Designing a nanobody against CheW from Hippea

How does a protein grip a surface where exposed hydrocarbon lies beside charged side chains and open backbone? Covering the greasy parts is favorable, but every polar group that loses its water needs a new partner. A nanobody faces that problem on our target, the chemotaxis adaptor CheW from Hippea.

Target sequence: MTAQNVDLFDKSLALNEDLEEEIAKKSQKSNAIIMKDEYEQVVGFILNQELFGVDILDVEEIIKPVDYTFVPNTKPFVLGVINLRGKIIPIVDLRVKFSFKIKPISADTRIIIISHEEYNVGFVVDKIEKVYYIEKKNIEPTPPNIPPSIEKYVKGVGKMPKNIITLLNIEELLHEGGSLYSKSLSKPAEVENG

Starting nanobody: QVQLAESGGGLVQPGGSLRLSCSASGGSLSLAIMGWYRQAPGKQRELVASIVMVLDGDTNYADSVKGRFTISRDNVEKRVYLEMNNLKPEDTAVYYCNARRSSTEYWGQGTQVTVSS

A model of the two together, with the target as the first chain:
């Protein structure tokens, strides 16, 4: 058995027939045609040591943490805003929103920029994993033991051979978190300053 | 509105090479998945290659082109490329750029690739 992962990056070797053949064999799994009617493609990420996923079609980009500008009178899970190429994007800490333990920024910390319809938001996550391909038949309804703090944001659970991934409902996340401001008696906008 | 523009098609001899380019313009949304489809006369449009526009850029290829075609991306310029090597007469088709974001799918006008002696 050959050590395929190391030799594929050796640029000092002229690509010869044997090396090209090994690269083609290693890429066969990744070169498979993905049947869009049978699979969900999700970006997997870690929060509180658990694997979550969001639909790749809603992910605009993934960036390293940057300094954000604090905005007063926002909900506790709103860390602030950033200016990303002229667009003001609120940054939400999903660990706070889901009532998980907050960990310090680390080398693995990332911000997932979500774009869905007219809304943009950045979610702070502990670590980005990879794109997962999940057969739709292996997506099951939200199990009853899901913590109440996240239950309404879960659209299902994907079962994979070695992993279980909790799939998030972006529309619910955006609608519920669409109000970035703390409620004061829950009715300031309805009263219109009166 | 997002618009896709293909270039790089043409006439080439069997065994030759071509490089297709697709640029995205218009609209404020980034694209999540981009790729190439092709349609030969009298046949249905088929996927040739696709690439994820985030993370490591996972790629997928039709079996008929694997090892001969390579898709790549430039996220800064919002472009994708299809390097086509060892071209065969059966690769003759109109090649269309495709892009997806949320529930929306975008198509280019297509560029003709003809492999003929």
């Amino acid at each position: 058995m050959t050590a395929q992962n190391v030799d594929l990056f050796d640029k000092s070797l002229a690509l010869n027939e044997d090396l090209e053949e090994e690269i083609a064999k290693k890429s066969q799994k990744s070169n498979a045609i993905i049947m869009k009617d049978e699979y969900e493609q999700v970006v997997g990420f870690i929060l509180n040591q658990e694997l979550f996923g969001v639909d790749i079609l809603d992910v605009e980009e993934i960036i390293k943490p940057v300094d954000y500008t604090f905005v007063p009178n926002t909900k506790p899970f709103v860390l602030g805003v950033i200016n990303l190429r002229g667009k003001i994007i609120p940054i939400v800490d999903l660990r706070v929103k889901f009532s998980f333990k907050i960990k310090p920024i680390s080398a693995d910390t990332r911000i997932i920029i979500i774009s869905h319809e007219e809304y943009n938001v950045g979610f702070v996550v502990d670590k980005i994993e990879k794109v997962y391909y999940i057969e739709k038949k292996n997506i099951e309804p939200t199990p009853p033991n899901i913590p109440p703090s996240i239950e309404k944001y879960v659209k299902g659970v994907g079962k994979m051979p070695k992993n279980i991934i909790t799939l998030l409902n972006i529309e619910e996340l955006l609608h519920e978190g669409g109000s970035l401001y703390s409620k004061s008696l829950s009715k300031p906008a309805e009263v219109e300053n009166g | 509105q997002v618009q896709l523009a293909e270039s790089g098609g043409g006439l080439v001899q069997p065994g030759g090479s071509l490089r297709l380019s697709c640029s995205a313009s218009g609209g404020s949304l980034s694209l999540a998945i981009m790729g190439w489809y092709r349609q030969a006369p009298g046949k249905q449009r088929e996927l040739v290659a696709s690439i994820v526009m985030v993370l490591d850029g996972d790629t997928n290829y039709a079996d008929s082109v694997k090892g001969r075609f390579t898709i790549s991306r430039d996220n800064v310029e919002k472009r994708v490329y299809l390097e086509m090597n060892n071209l065969k007469p059966e690769d003759t088709a109109v090649y269309y750029c495709n892009a997806r974001r949320s529930s929306t799918e975008y198509w280019g006008q297509g560029t003709q690739v003809t492999v003929s002696s």

All structures and binding outcomes here are computed, and none has been measured. Numbering runs sequentially along each chain, without an antibody scheme. Each design is made from, and compared with, the best so far, called the parent.

Problem: What does I33R do in the binder's first binding loop, CDR1?

Solution: Computed binding goes down sharply. Binder Ile33 rests against target Leu57, whereas the arginine design has no reliable pose. A long, charged side chain probably suits this greasy spot poorly. The parent stays.

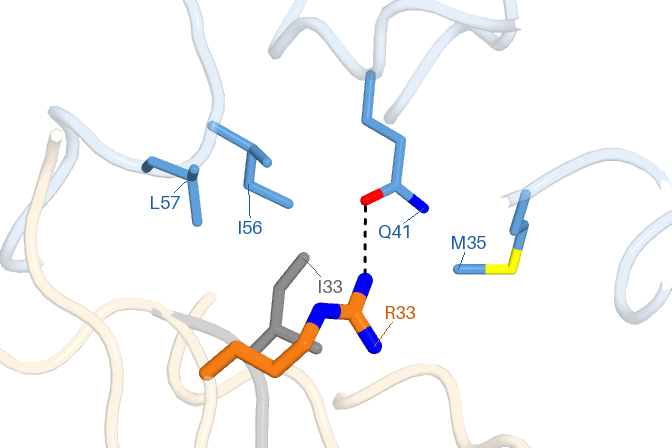
I33R is shown with the old side chain in gray, the new one in orange, and target Met35, Gln41, Ile56 and Leu57 in blue. These views use one predicted model apiece and draw its polar contacts as dashes; the discussion ignores those that don't recur across predictions.

Problem: Suppose we combine A32Y in CDR1 with D58L in CDR2. What follows?

Solution: The design ranks far lower and is dropped. In the parent, binder Ala32 lies against target Leu57, and binder Asp58 grazes target Val131 and Tyr133. The new design cannot be placed with confidence, and either edit could be responsible.

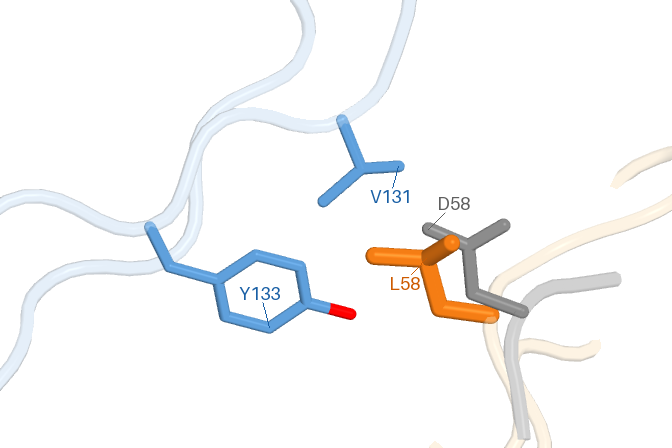
D58L is laid onto the earlier design's pose beside target Val131 and Tyr133.

Problem: How does R100H, in CDR3, fare?

Solution: The predicted effect is strongly negative, so arginine stays. Binder Arg100 leans on target Leu57, perhaps through the hydrocarbon stretch of its side chain. Histidine may lack the reach, though there is no dependable pose to check.

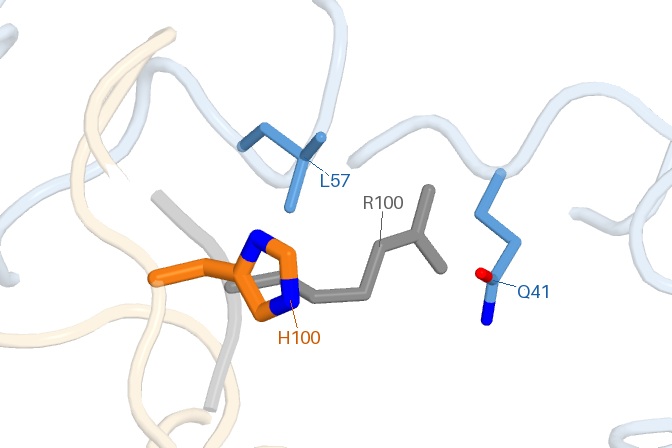
R100H appears with target Gln41 and Leu57.

Problem: What about two neighboring CDR1 edits, L29T and S30M?

Solution: The pair scores below the parent and is discarded. Binder Leu29 only brushes target Ser115 and Glu117, but binder Ser30 sits against target Glu60 and hydrogen-bonds to its backbone. Losing the serine hydroxyl is a plausible cost, although the new pose is uncertain and neither edit is isolated.

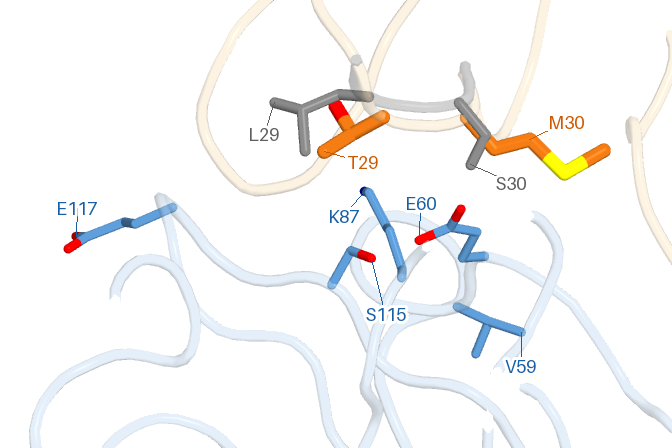
L29T and S30M appear with target Val59, Glu60, Lys87, Ser115 and Glu117.

Problem: Where does V52Y, in CDR2, rank?

Solution: It ranks far lower, and valine remains. Binder Val52 meets target Ile56, hydrocarbon against hydrocarbon. Tyrosine yields no convincing pose, possibly because its ring needs more room than there is.

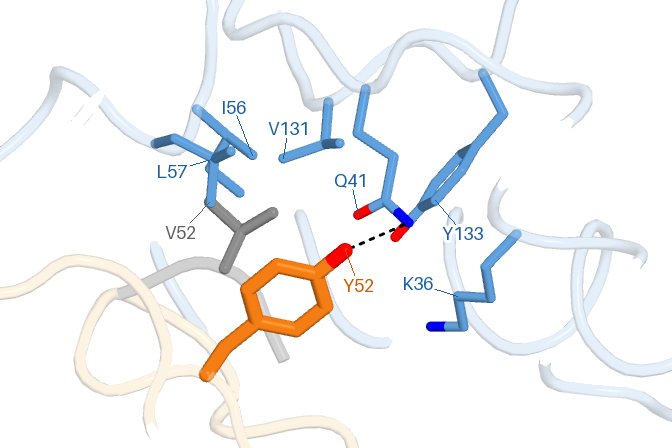
V52Y is drawn among target residues including Ile56, Leu57, Val131 and Tyr133.

Problem: What happens with L29Y in CDR1?

Solution: Computed binding goes up, and this design becomes the parent. Binder Leu29 grazes target Ser115 and Glu117, while Tyr29 grazes target Glu60 and Ser115. Such faint contacts do not explain the gain.

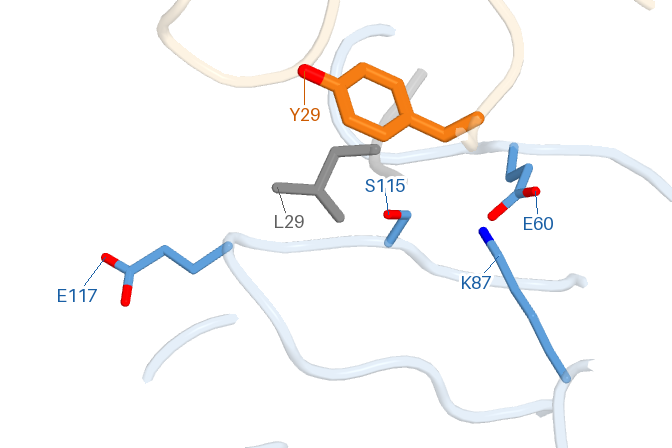
L29Y appears with target Glu60, Lys87, Ser115 and Glu117.

Problem: How does Y29N, at the same position, compare?

Solution: It ranks about level, so tyrosine stays. Binder Asn29 has no lasting contact to replace tyrosine's light ones, while binder Ser102 gains a hydrogen bond to the backbone of target Ser115. The ring seems dispensable.

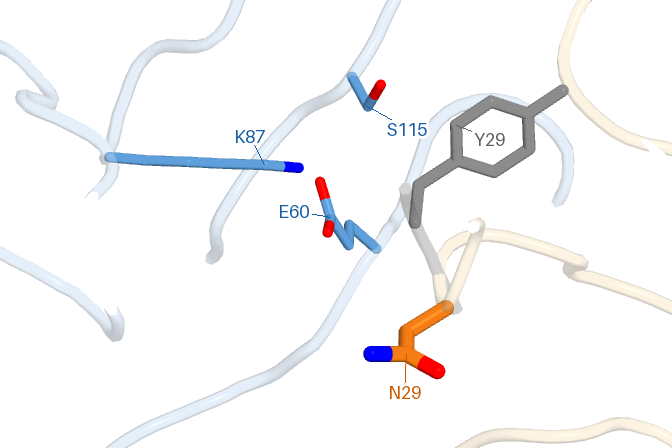
Y29N is shown near target Glu60, Lys87 and Ser115.

Problem: What does V52F, a ring without a hydroxyl, do in CDR2?

Solution: It scores far below the parent and is rejected. Binder Val52's fit against target Ile56 again gives way to an unreliable pose. Since both aromatic residues fail, bulk is a likelier cause than the hydroxyl.

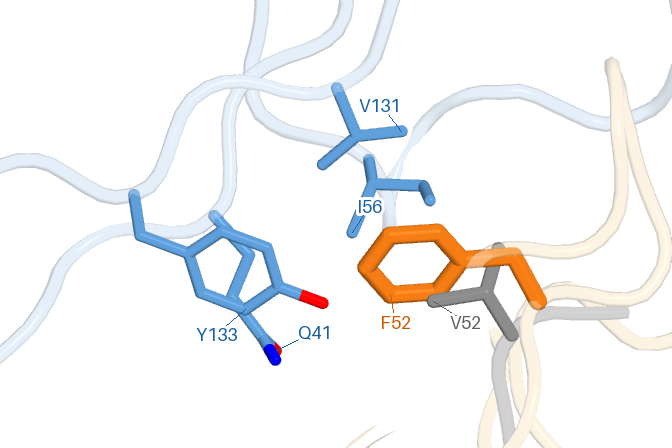
V52F appears with target Gln41, Ile56, Val131 and Tyr133.

Problem: V54L adds one carbon in CDR2. What is the effect?

Solution: Computed binding is essentially unchanged, and the parent stands. Binder Val54 touches target Ile56, whereas Leu54 touches target Val59, and binder Leu55 loses target Val43. This looks like an even trade of hydrophobic contacts.

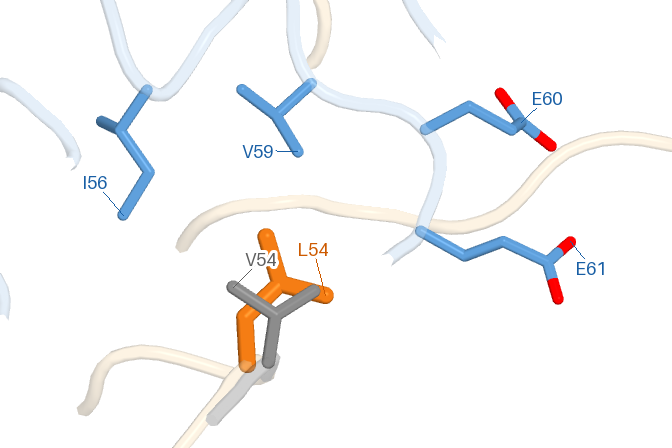
V54L is drawn beside target Ile56, Val59, Glu60 and Glu61.

Problem: What if R101D reverses a charge in CDR3?

Solution: The predicted effect is large and negative, so we keep arginine. Binder Arg101 hydrogen-bonds to the backbone of target Leu57 and Val59, while the aspartate design has no trustworthy pose. Its side chain cannot donate such bonds, and target Asp58 and Glu60 may repel it.

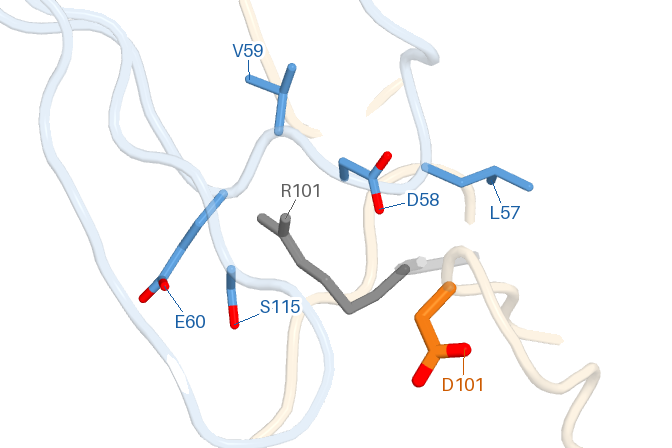
R101D appears with target Leu57, Asp58, Val59, Glu60 and Ser115.

Problem: A32G removes a methyl group from CDR1. How does it rank?

Solution: It ranks lower and is set aside. Binder Ala32 rests on target Leu57, but Gly32 only skims target Ile56. Although binder Tyr29 now settles against target Glu60, the lost methyl and a looser loop probably cost more.

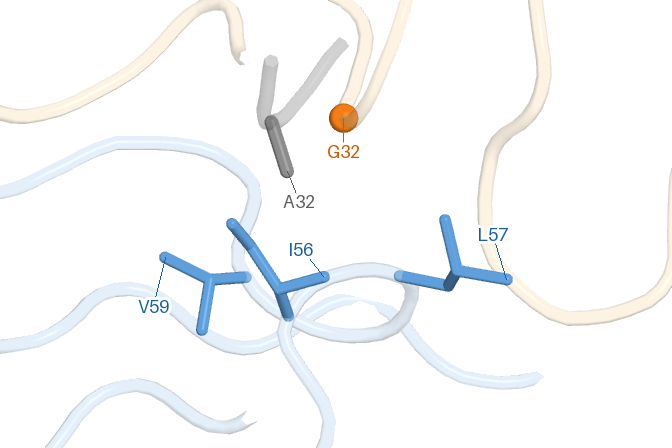
A32G is shown with target Ile56, Leu57 and Val59.

Problem: What does an uncharged replacement, R101L, do in CDR3?

Solution: Computed binding falls steeply, leaving the parent in place. Leucine's side chain cannot reproduce binder Arg101's bonds to the backbone of target Leu57 and Val59, and no clear pose emerges. Lost hydrogen bonding would explain both this result and the aspartate one.

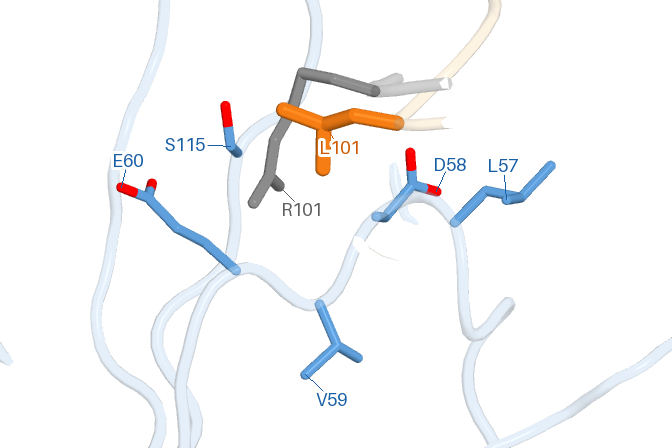
R101L appears with target Leu57, Asp58, Val59, Glu60 and Ser115.

Problem: How does CDR1 respond to A32P?

Solution: The predicted effect is positive, giving a new parent. Where binder Ala32 meets only target Leu57, Pro32 covers Ile56 too. Binder Ser30 also gains hydrogen bonds to target Glu60. Proline's compact ring likely fills the hydrophobic patch while steadying the loop.

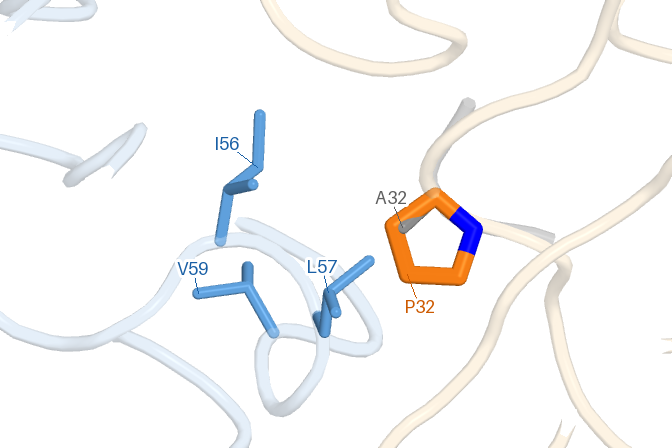
A32P is shown with target Ile56, Leu57 and Val59.

Problem: What happens when Y29N and V54L are made together on this parent?

Solution: The design scores above the parent and replaces it. Binder Tyr29 merely brushes target Glu60 and Lys87, but Asn29 hydrogen-bonds to target Glu60 and Ser115. Binder Leu54 keeps valine's contact with target Ile56 and adds Val59.

Nearby, binder Arg101 gains bonds to the backbone of target Val59 and Ser115, giving up its earlier bond to Ser115. Binder Leu55 loses target Val43, and binder Ser102 loses its bond to target His116. Each edit alone is neutral without Pro32, so the gain may depend on their pairing or on the proline, and neither can take sole credit.

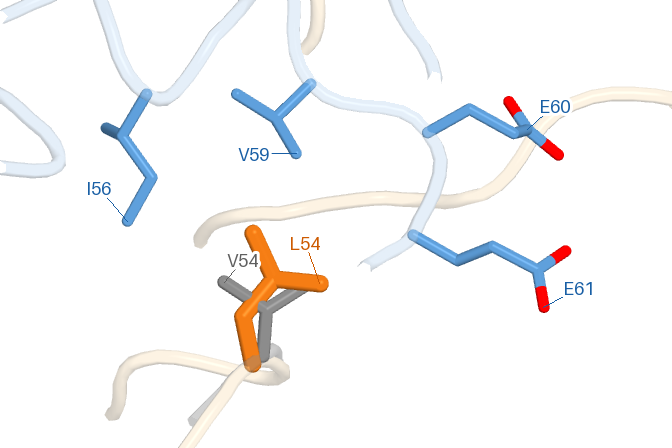
V54L is drawn beside target Ile56, Val59, Glu60 and Glu61.

Problem: What does P32I do in CDR1?

Solution: The design ranks far lower, so proline stays. Binder Pro32 nestles against target Ile56 and Leu57, while isoleucine leaves the pose unresolved. Being hydrophobic is apparently not enough, and size or backbone shape probably matters too.

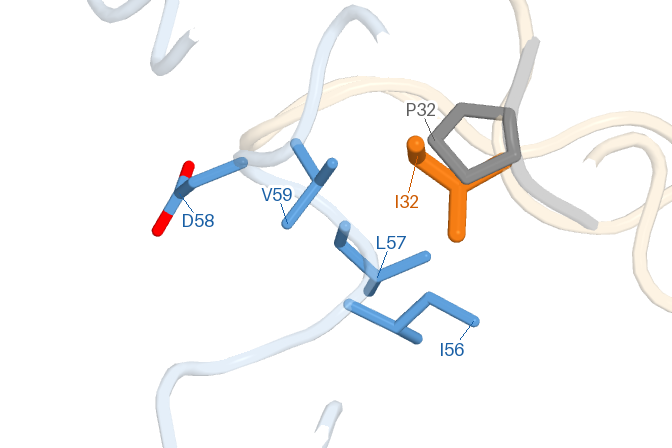
P32I is laid onto the earlier design's pose beside target Ile56, Leu57, Asp58 and Val59.

Problem: How do P32M in CDR1 and R101N in CDR3 fare together?

Solution: They score far below the parent and are dropped. The binder gives up Pro32, which covers target Ile56 and Leu57, and Arg101, which bonds to the backbone of target Val59 and Ser115 and forms a salt bridge with Glu60. No credible pose remains, and the two losses cannot be separated.

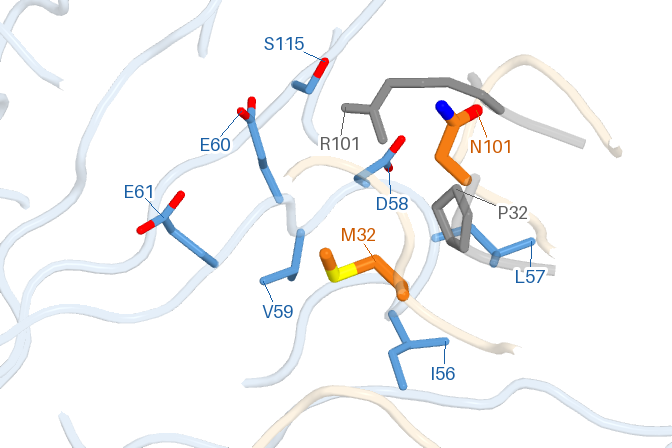
P32M and R101N appear with target Ile56 through Glu61 and Ser115.

Problem: What is the effect of S30I in CDR1?

Solution: Computed binding goes down sharply, and serine is kept. Binder Ser30 hydrogen-bonds to both the backbone and side chain of target Glu60, which Ile30 hardly reaches. The nanobody shifts, and its Arg101 loses the salt bridge to target Glu60 and the backbone bonds to Val59 and Ser115. The small, polar serine seems to hold a wider network in place.

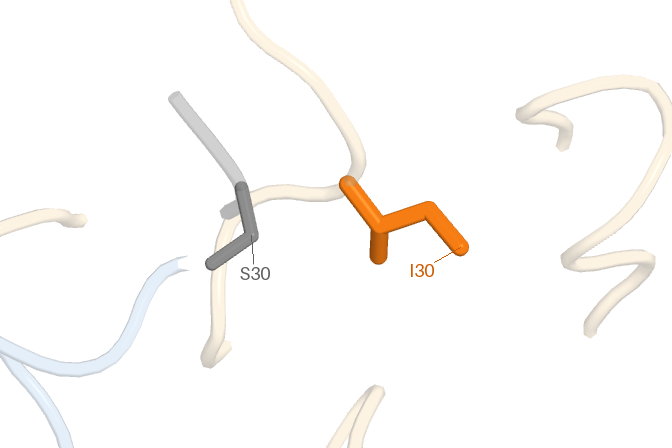
S30I is shown with the old binder laid onto the new pose and no target residue close enough to draw.

The best design carries L29N, A32P and V54L. It ranks far higher than the start, and its interface is predicted with confidence.

Final nanobody: QVQLAESGGGLVQPGGSLRLSCSASGGSNSLPIMGWYRQAPGKQRELVASIVMLLDGDTNYADSVKGRFTISRDNVEKRVYLEMNNLKPEDTAVYYCNARRSSTEYWGQGTQVTVSS

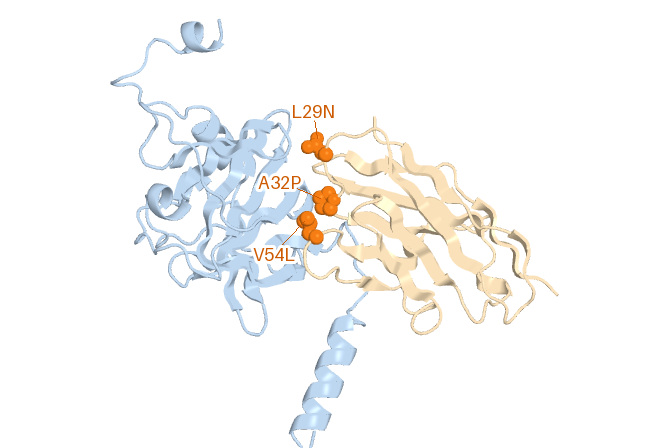
The final complex shows the target in pale blue and the binder in pale orange, with side chains that differ from the start as orange spheres.

So what does this target want? The predictions favor a close hydrocarbon fit around target Ile56 and Leu57, supplied by binder Pro32, Ile33, Val52 and Leu54, with Arg100 alongside. Binder Leu55 extends the cover to target Ile62, Ile128 and Lys130, though it is never edited.

Around target Glu60 and Ser115, they favor hydrogen-bond donors: a small serine at binder position 30, a long, positive arginine at 101 and, in the final setting, asparagine at the more tolerant position 29. Binder Ser102 bonds to target Leu57 and Asp58, and binder Glu105 pairs with target Lys36, but their importance is untested.

The predictions argue against aromatic rings at binder position 52, glycine or isoleucine at 32, arginine at 33, histidine at 100, a bulky hydrophobe at 30, and an acidic or greasy residue at 101.